# Tuning a minibinder against a polymer-forming cytoskeletal protein

The target is a polymer-forming cytoskeletal protein from unclassified Acidobacteriota.

Target sequence: MKFRLKQSDQVSGFLDKGTNMTGELEFAGTLRIDGNFQGSISTGDNLVIGEHAVVHADIKVGELEIHGQFFGSIQAKHRVEIFPSGRVRGDIHTPVLCVNAGAMLDGGIRMVDERPEETSVATQAISEQSDTEHERP

Starting minibinder: SPPFLLSADAFEVRPADEEGHYILRVFIDGEWIEVTIELAKGESLSERIREAIREVVEEYRRRQ

Predicted starting complex, target first:
């Protein structure tokens, strides 16, 4: 799947410090964000929110590492880990959550929902993507 | 903003097999301590986890 970005297709340092991006981000593999992002992020794989990042988004990921600031909602298929510099405000839905000393989490935690029934997401522009249906037994 | 882990080095939480039950692992002094917690209807999981961590840490320190 090709990335859908509002900026150039740089893989390493994808959203470097000083970068501002708004939109829908969809990718495969591992992506690191160190800049500012606002919108939505969707991947079956790995996202790293770096120490300098400020992300306001609805996120659907396989695994998520949070070293920076996050505001919004997180739906992780496998795992979320919040590192000591991580600052999270919002709701986290994940089967596994790891929080390290020093981290901040202000919001709800939900862990049991093999198929979330999203009234807004399931009816949006991604209805053909089957991302909400992407489940491997 | 208040730190979530005042007296532990980390924690990990995942759902147990039985609905409403969660497996909490608390990392203290290089050791993972595992407990199972139950979430009552209407109870905040975040608050239940905070309480459980405090209890684990207090018990761990008492046994030293």
């Amino acid at each position: 799947m090709k990335f859908r970005l509002k900026q150039s297709d740089q893989v390493s340092g994808f959203l470097d410090k000083g970068t501002n991006m708004t939109g829908e981000l969809e990718f495969a593999g591992t992506l690191r964000i160190d800049g500012n992002f606002q919108g939505s992020i969707s991947t079956g794989d790995n996202l790293v929110i770096g120490e300098h990042a400020v992300v306001h988004a609805d996120i659907k990921v396989g695994e998520l590492e949070i070293h920076g600031q996050f505001f919004g909602s997180i739906q992780a298929k496998h795992r979320v880990e919040i590192f000591p510099s991580g600052r999270v405000r919002g709701d986290i839905h994940t089967p596994v959550l790891c929080v390290n000393a020093g981290a901040m989490l202000d919001g709800g935690i939900r862990m049991v929902d093999e198929r979330p029934e999203e009234t807004s997401v399931a009816t949006q522009a991604i209805s053909e993507q089957s991302d909400t249906e992407h489940e491997r037994p | 903003s208040p730190p979530f882990l005042l007296s532990a080095d980390a924690f990990e939480v995942r759902p147990a097999d039985e609905e409403g039950h969660y497996i909490l692992r608390v990392f203290i002094d290089g050791e993972w301590i595992e407990v199972t917690i139950e979430l009552a209807k209407g109870e905040s999981l975040s608050e239940r986890i905070r309480e459980a961590i405090r209890e684990v840490v207090e018990e761990y320190r008492r046994r030293q």

All structures and binding outcomes here come from computation, and none has been measured.

## The N-terminal strand and its neighbours

The first variant is D9Y, and predicted binding improves greatly over the start. The binder's loop residue D9 makes a backbone hydrogen bond with target A101, whereas Y9 only grazes target V99, N100 and A101. However, the pose shifts and the binder's first strand engages: F4 packs against target D106, L6 meets target G102, and L5 bonds to the backbone of target L105. The benefit may therefore be indirect. This variant becomes the reference, the design on which further changes are made.

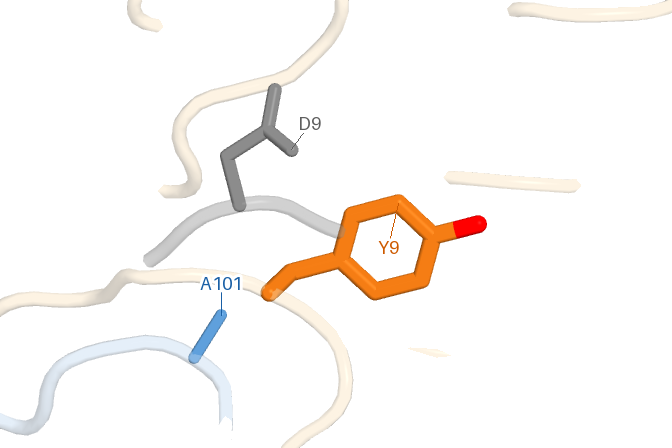
D9Y near target A101, with the old side chain gray, the new one orange and target residues blue. Each close-up shows one of several predicted models, with close polar atoms joined by dashes; the discussion ignores those that don't recur across predictions.

L45I is predicted to make the binder less potent than the reference. In the binder's helix, L45 rests on target I109, and I45 reaches target M111 too, while binder P15 loses its own contact with M111. Isoleucine's branch near the backbone may suit this helix less well. L45 stays.

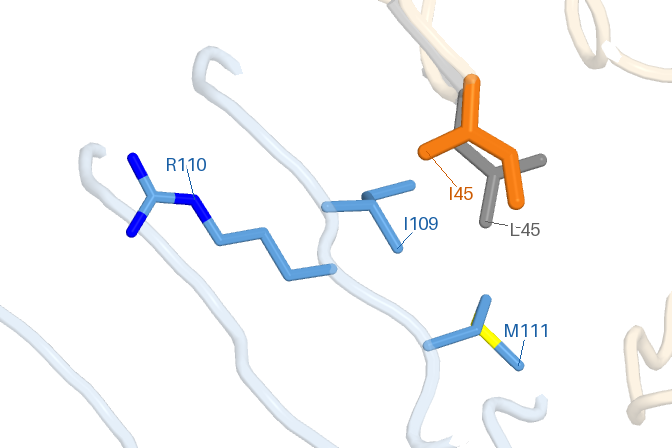
L45I beside target I109, R110 and M111.

P3Y+L6N appears beneficial to modelled binding. Binder P3 only brushes target D106, but Y3 lies against target G107 and forms a backbone hydrogen bond with it. N6 keeps the leucine's contact with target M104 and drops G102. Binder S1 gains a hydrogen bond to target D106, while S7 loses one to target A103. Removing proline, which is rigid and lacks a backbone NH, may extend strand pairing, though neither change is tested alone. Both join the reference.

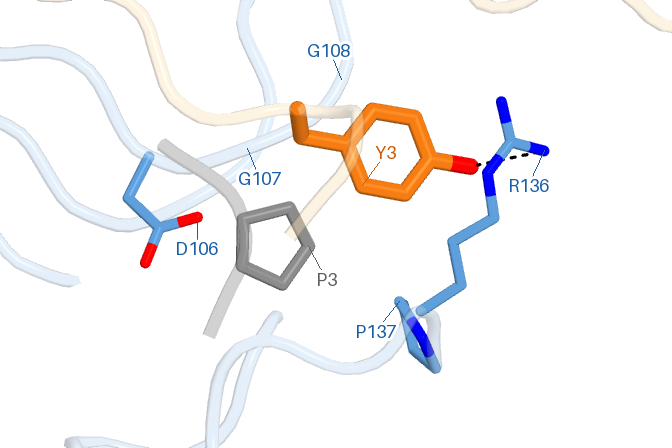
P3Y with target D106, G107 and G108.

L5W+V13F brings a large loss of predicted affinity. In the reference, binder L5 pairs with and packs against target L105, while V13, in the second strand, pairs with target L97 and touches M111. The variant cannot be placed reliably on the target. One or both aromatic rings may be too bulky, and the pair is discarded.

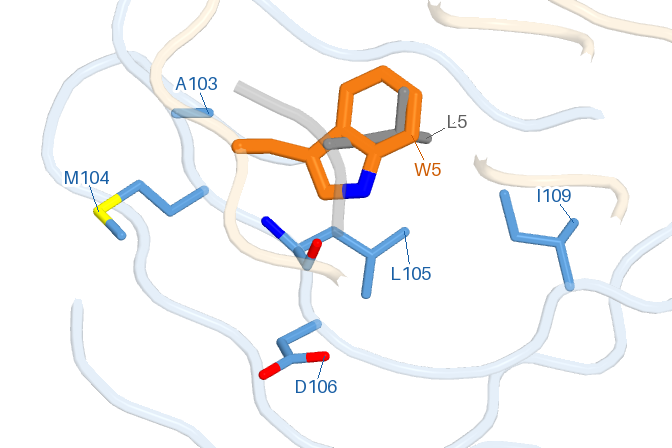
L5W overlaid on the earlier pose, near target M104, L105 and I109.

Put simply, S46Y is expected to make the binder stick far less tightly. From the binder's helix, S46 hydrogen-bonds to the backbone of target G107. Tyrosine bonds to target L105 instead and covers L105 through G107, while binder L5 loses its packing on L105. The ring probably intrudes where a small polar group fits, so serine remains.

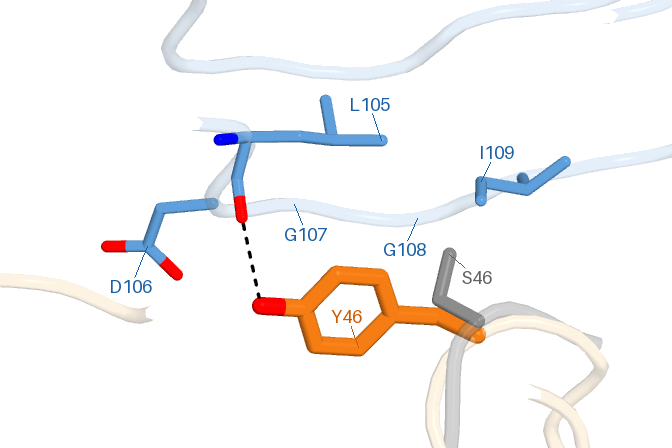
S46Y alongside target residues L105 to I109.

With S7A, predicted binding improves on the reference. Binder S7, in the first strand, has a backbone hydrogen bond with target G102; A7 keeps it and restores the one with A103. Alanine may let the backbone settle into better pairing. The change is carried forward, even though binder E12 loses its salt bridge to target R79.

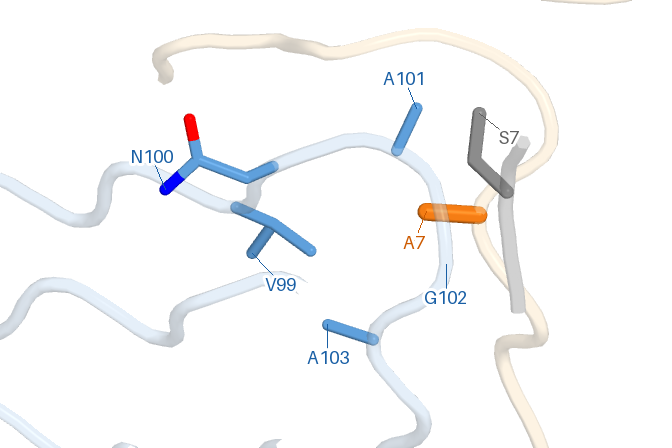
S7A alongside target residues V99 to A103.

## Around the target's hydrophobic patch

L5Y+F11V is predicted to leave the binder much less potent. Both positions keep their backbone bonds, and V11 still touches target V99, but binder Y5 packs on V99 where leucine packed on target L105. The binder also loses the S1 bond to target D106 and the N6 contact with M104. Redistributing bulk seems to spoil the fit, though either change could be responsible. Neither is kept.

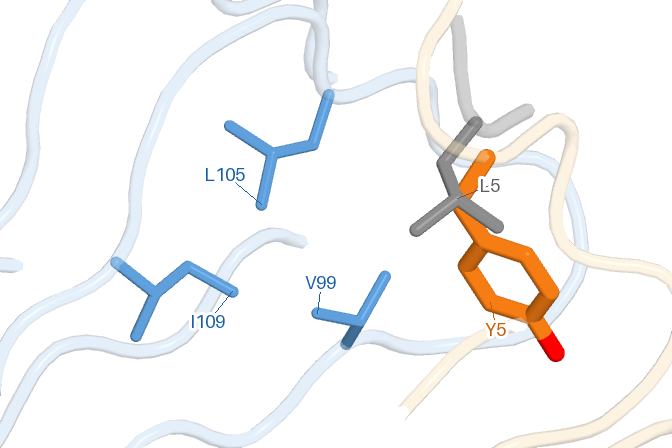
L5Y among target V99, L105 and I109.

I49W appears strongly detrimental to computed binding. Binder I49, in the helix, hardly reaches target I109, while tryptophan presses on both L105 and I109. The pose moves, and binder L5, E12 and P15 lose their packing on target L105, V96 and M111, respectively. New contacts form elsewhere, but the ring plausibly levers the strands out of position. I49 is retained.

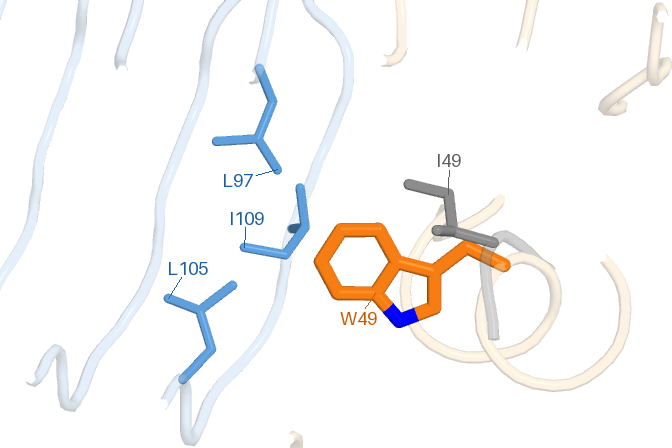
I49W facing target L97, L105 and I109.

For F11W, the prediction is a large affinity loss. Binder F11 pairs with target V99 through the backbone and also packs against it. W11 does both and adds target L97, but the binder shifts, separating Y3 from target G107 and breaking the S1 bond to target D106. Extra local packing seems to come at the expense of the N-terminal contacts, and the reference keeps F11.

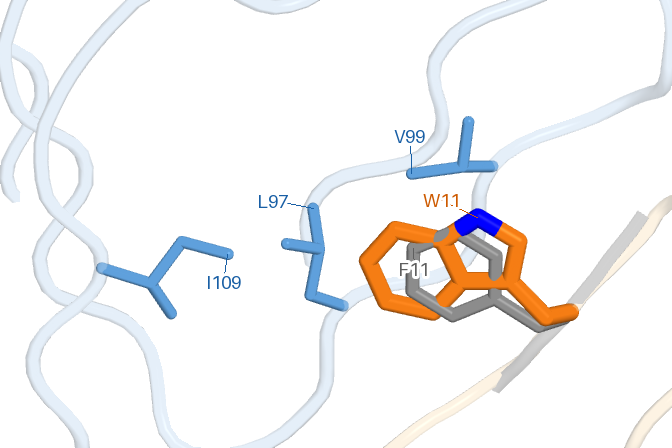
F11W with target L97, V99 and I109.

## The connecting loop and second strand

In short, Y9M is expected to loosen binding considerably. Like tyrosine, methionine in this binder loop only skims target V99 and A101, and it also brushes N100. The salt bridge from binder E12 to target R79 returns. These contacts do not explain the drop, and Y9 stays.

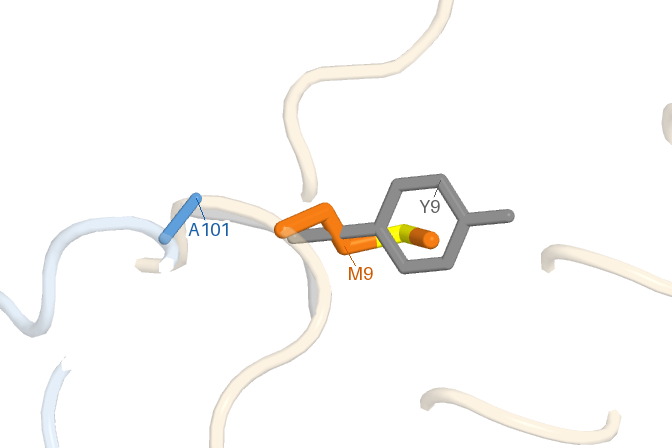
Y9M near target A101.

With A8L+F11V, predicted binding deteriorates sharply. Binder position 8 makes only glancing contact with target A101 before and after. V11 holds the backbone bond to target V99 but no longer packs there. In the shifted pose, binder L5 moves from target L105 to V99, and Y3 loses its bond to target G107. Valine may leave a gap, although it is never tested alone. The reference is unchanged.

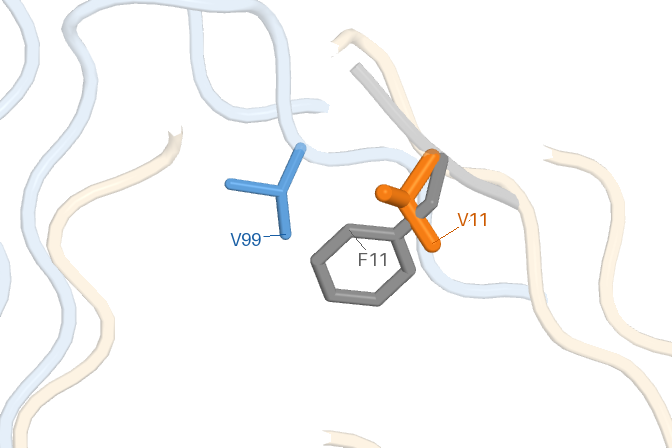
F11V next to target V99.

Y3Q+F11W is modelled as making the binder far less potent. Binder Q3 gives up the tyrosine's backbone bond and packing at target G107, and W11 again reaches target L97. The pose shifts, with binder S1 and N6 losing their contacts with target D106 and M104. Since F11W does badly by itself, the cost of Y3Q is unclear. Both are dropped.

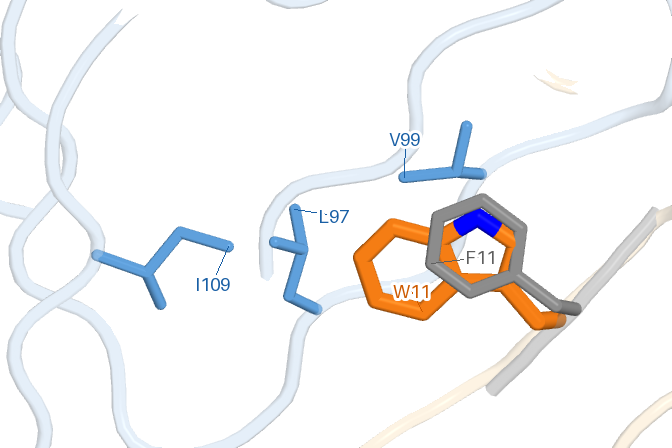
F11W, from the Y3Q+F11W variant, beside target L97, V99 and I109.

E12F looks highly detrimental to predicted binding. Either side chain lies across target V96 and C98. Elsewhere, binder N6 leaves target M104, and binder D17 gains a salt bridge to target R115. The reference already lacks the bridge from E12 to target R79, so the contacts offer no clear cause. Glutamate remains.

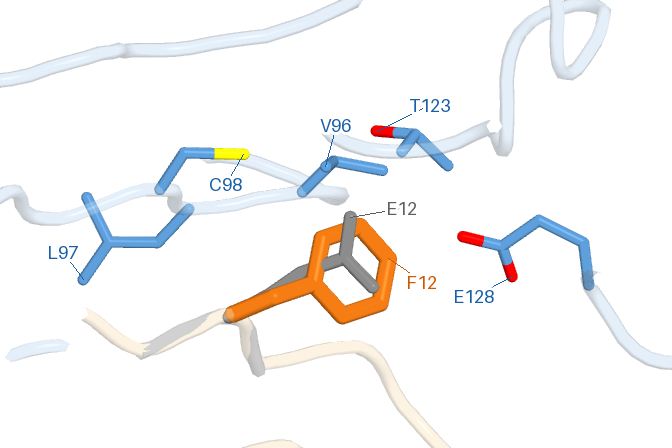
E12F with target V96, L97 and C98.

## Side chains along the paired strands

L5I+A8E gives a gain in predicted affinity. Binder I5 keeps the backbone bond with target L105, though not the leucine's packing. E8, like alanine, scarcely meets target A101, and binder P15 picks up target D113. Isoleucine favours strand geometry and glutamate suits an exposed loop, so either might help. Together they enter the reference.

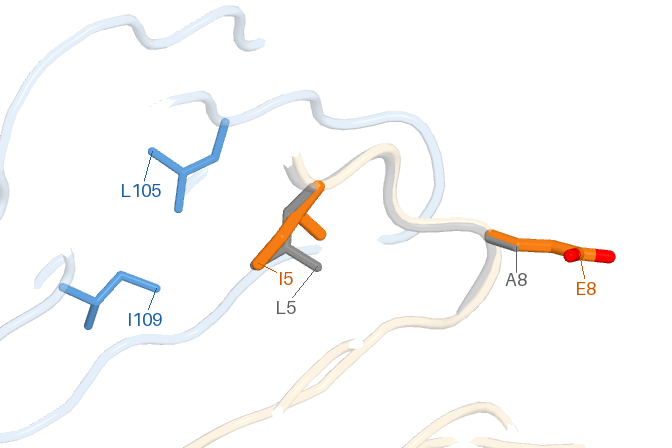
L5I+A8E, shown with target L105 and I109.

Put simply, F4H is expected to leave the binder sticking about as before. Both rings pack against target M104 and D106. Histidine adds a hydrogen bond to D106, while binder N6 loses its contact with M104, and the two effects may cancel. The reference keeps F4.

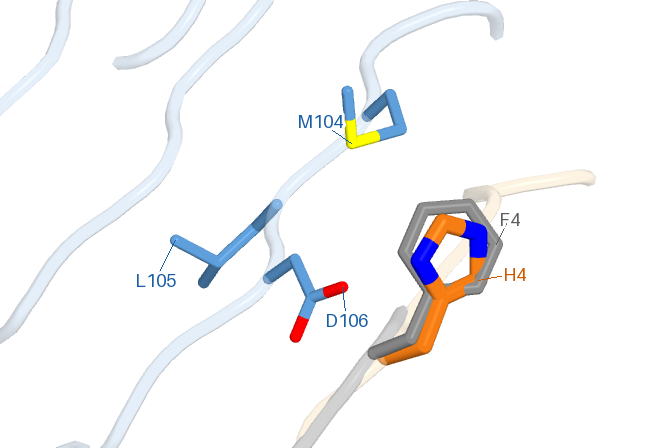
F4H beside target M104, L105 and D106.

With F11D, predicted binding falls far below the reference. Binder F11 provides both backbone pairing and packing at target V99, whereas the aspartate variant has no dependable bound structure. A short, charged side chain is probably a poor match for this hydrophobic surface, and the change is discarded.

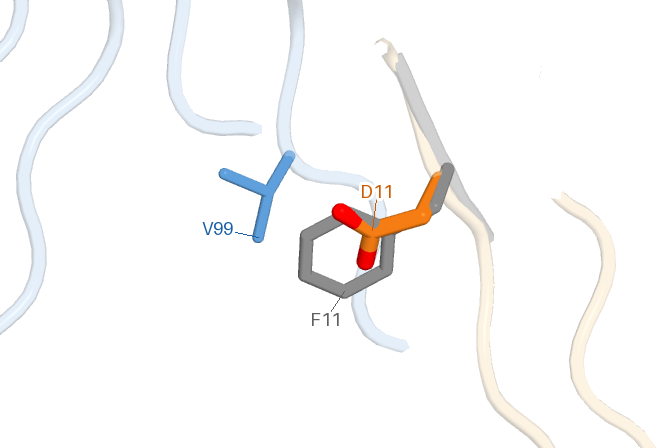
F11D with target V99.

## What this target wants

The best design carries P3Y+L5I+L6N+S7A+A8E+D9Y. It is predicted to bind far better than the start, with a confidently modelled interface.

Final sequence: SPYFINAEYAFEVRPADEEGHYILRVFIDGEWIEVTIELAKGESLSERIREAIREVVEEYRRRQ

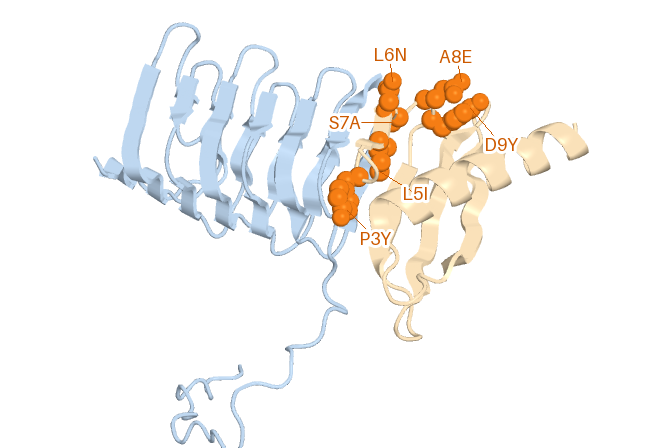
The final complex, with the target pale blue, the binder pale orange and side chains that differ from the start as orange spheres.

The predictions favour backbone pairing along two stretches of the target. Binder Y3, I5 and A7 pair with target G107, L105 and G102/A103, while binder F11 and V13 pair with target V99 and L97. Hydrophobic packing supports this, with binder V13, P15 and Y22 around target M111 and binder L45 on target I109.

On the binder, they favour phenylalanine at 11, medium aliphatic side chains at 5 and 49, leucine at 45, alanine at 7 and a small hydrogen-bonding serine at 46. Position 4 accepts phenylalanine or histidine. Y9 and E12 are preferred to the alternatives tried, for reasons the contacts leave uncertain.

They disfavour charge at binder position 11 and oversized rings at 11, 46 and 49. Each of those rings adds local contacts, yet disturbs existing ones and lowers predicted affinity.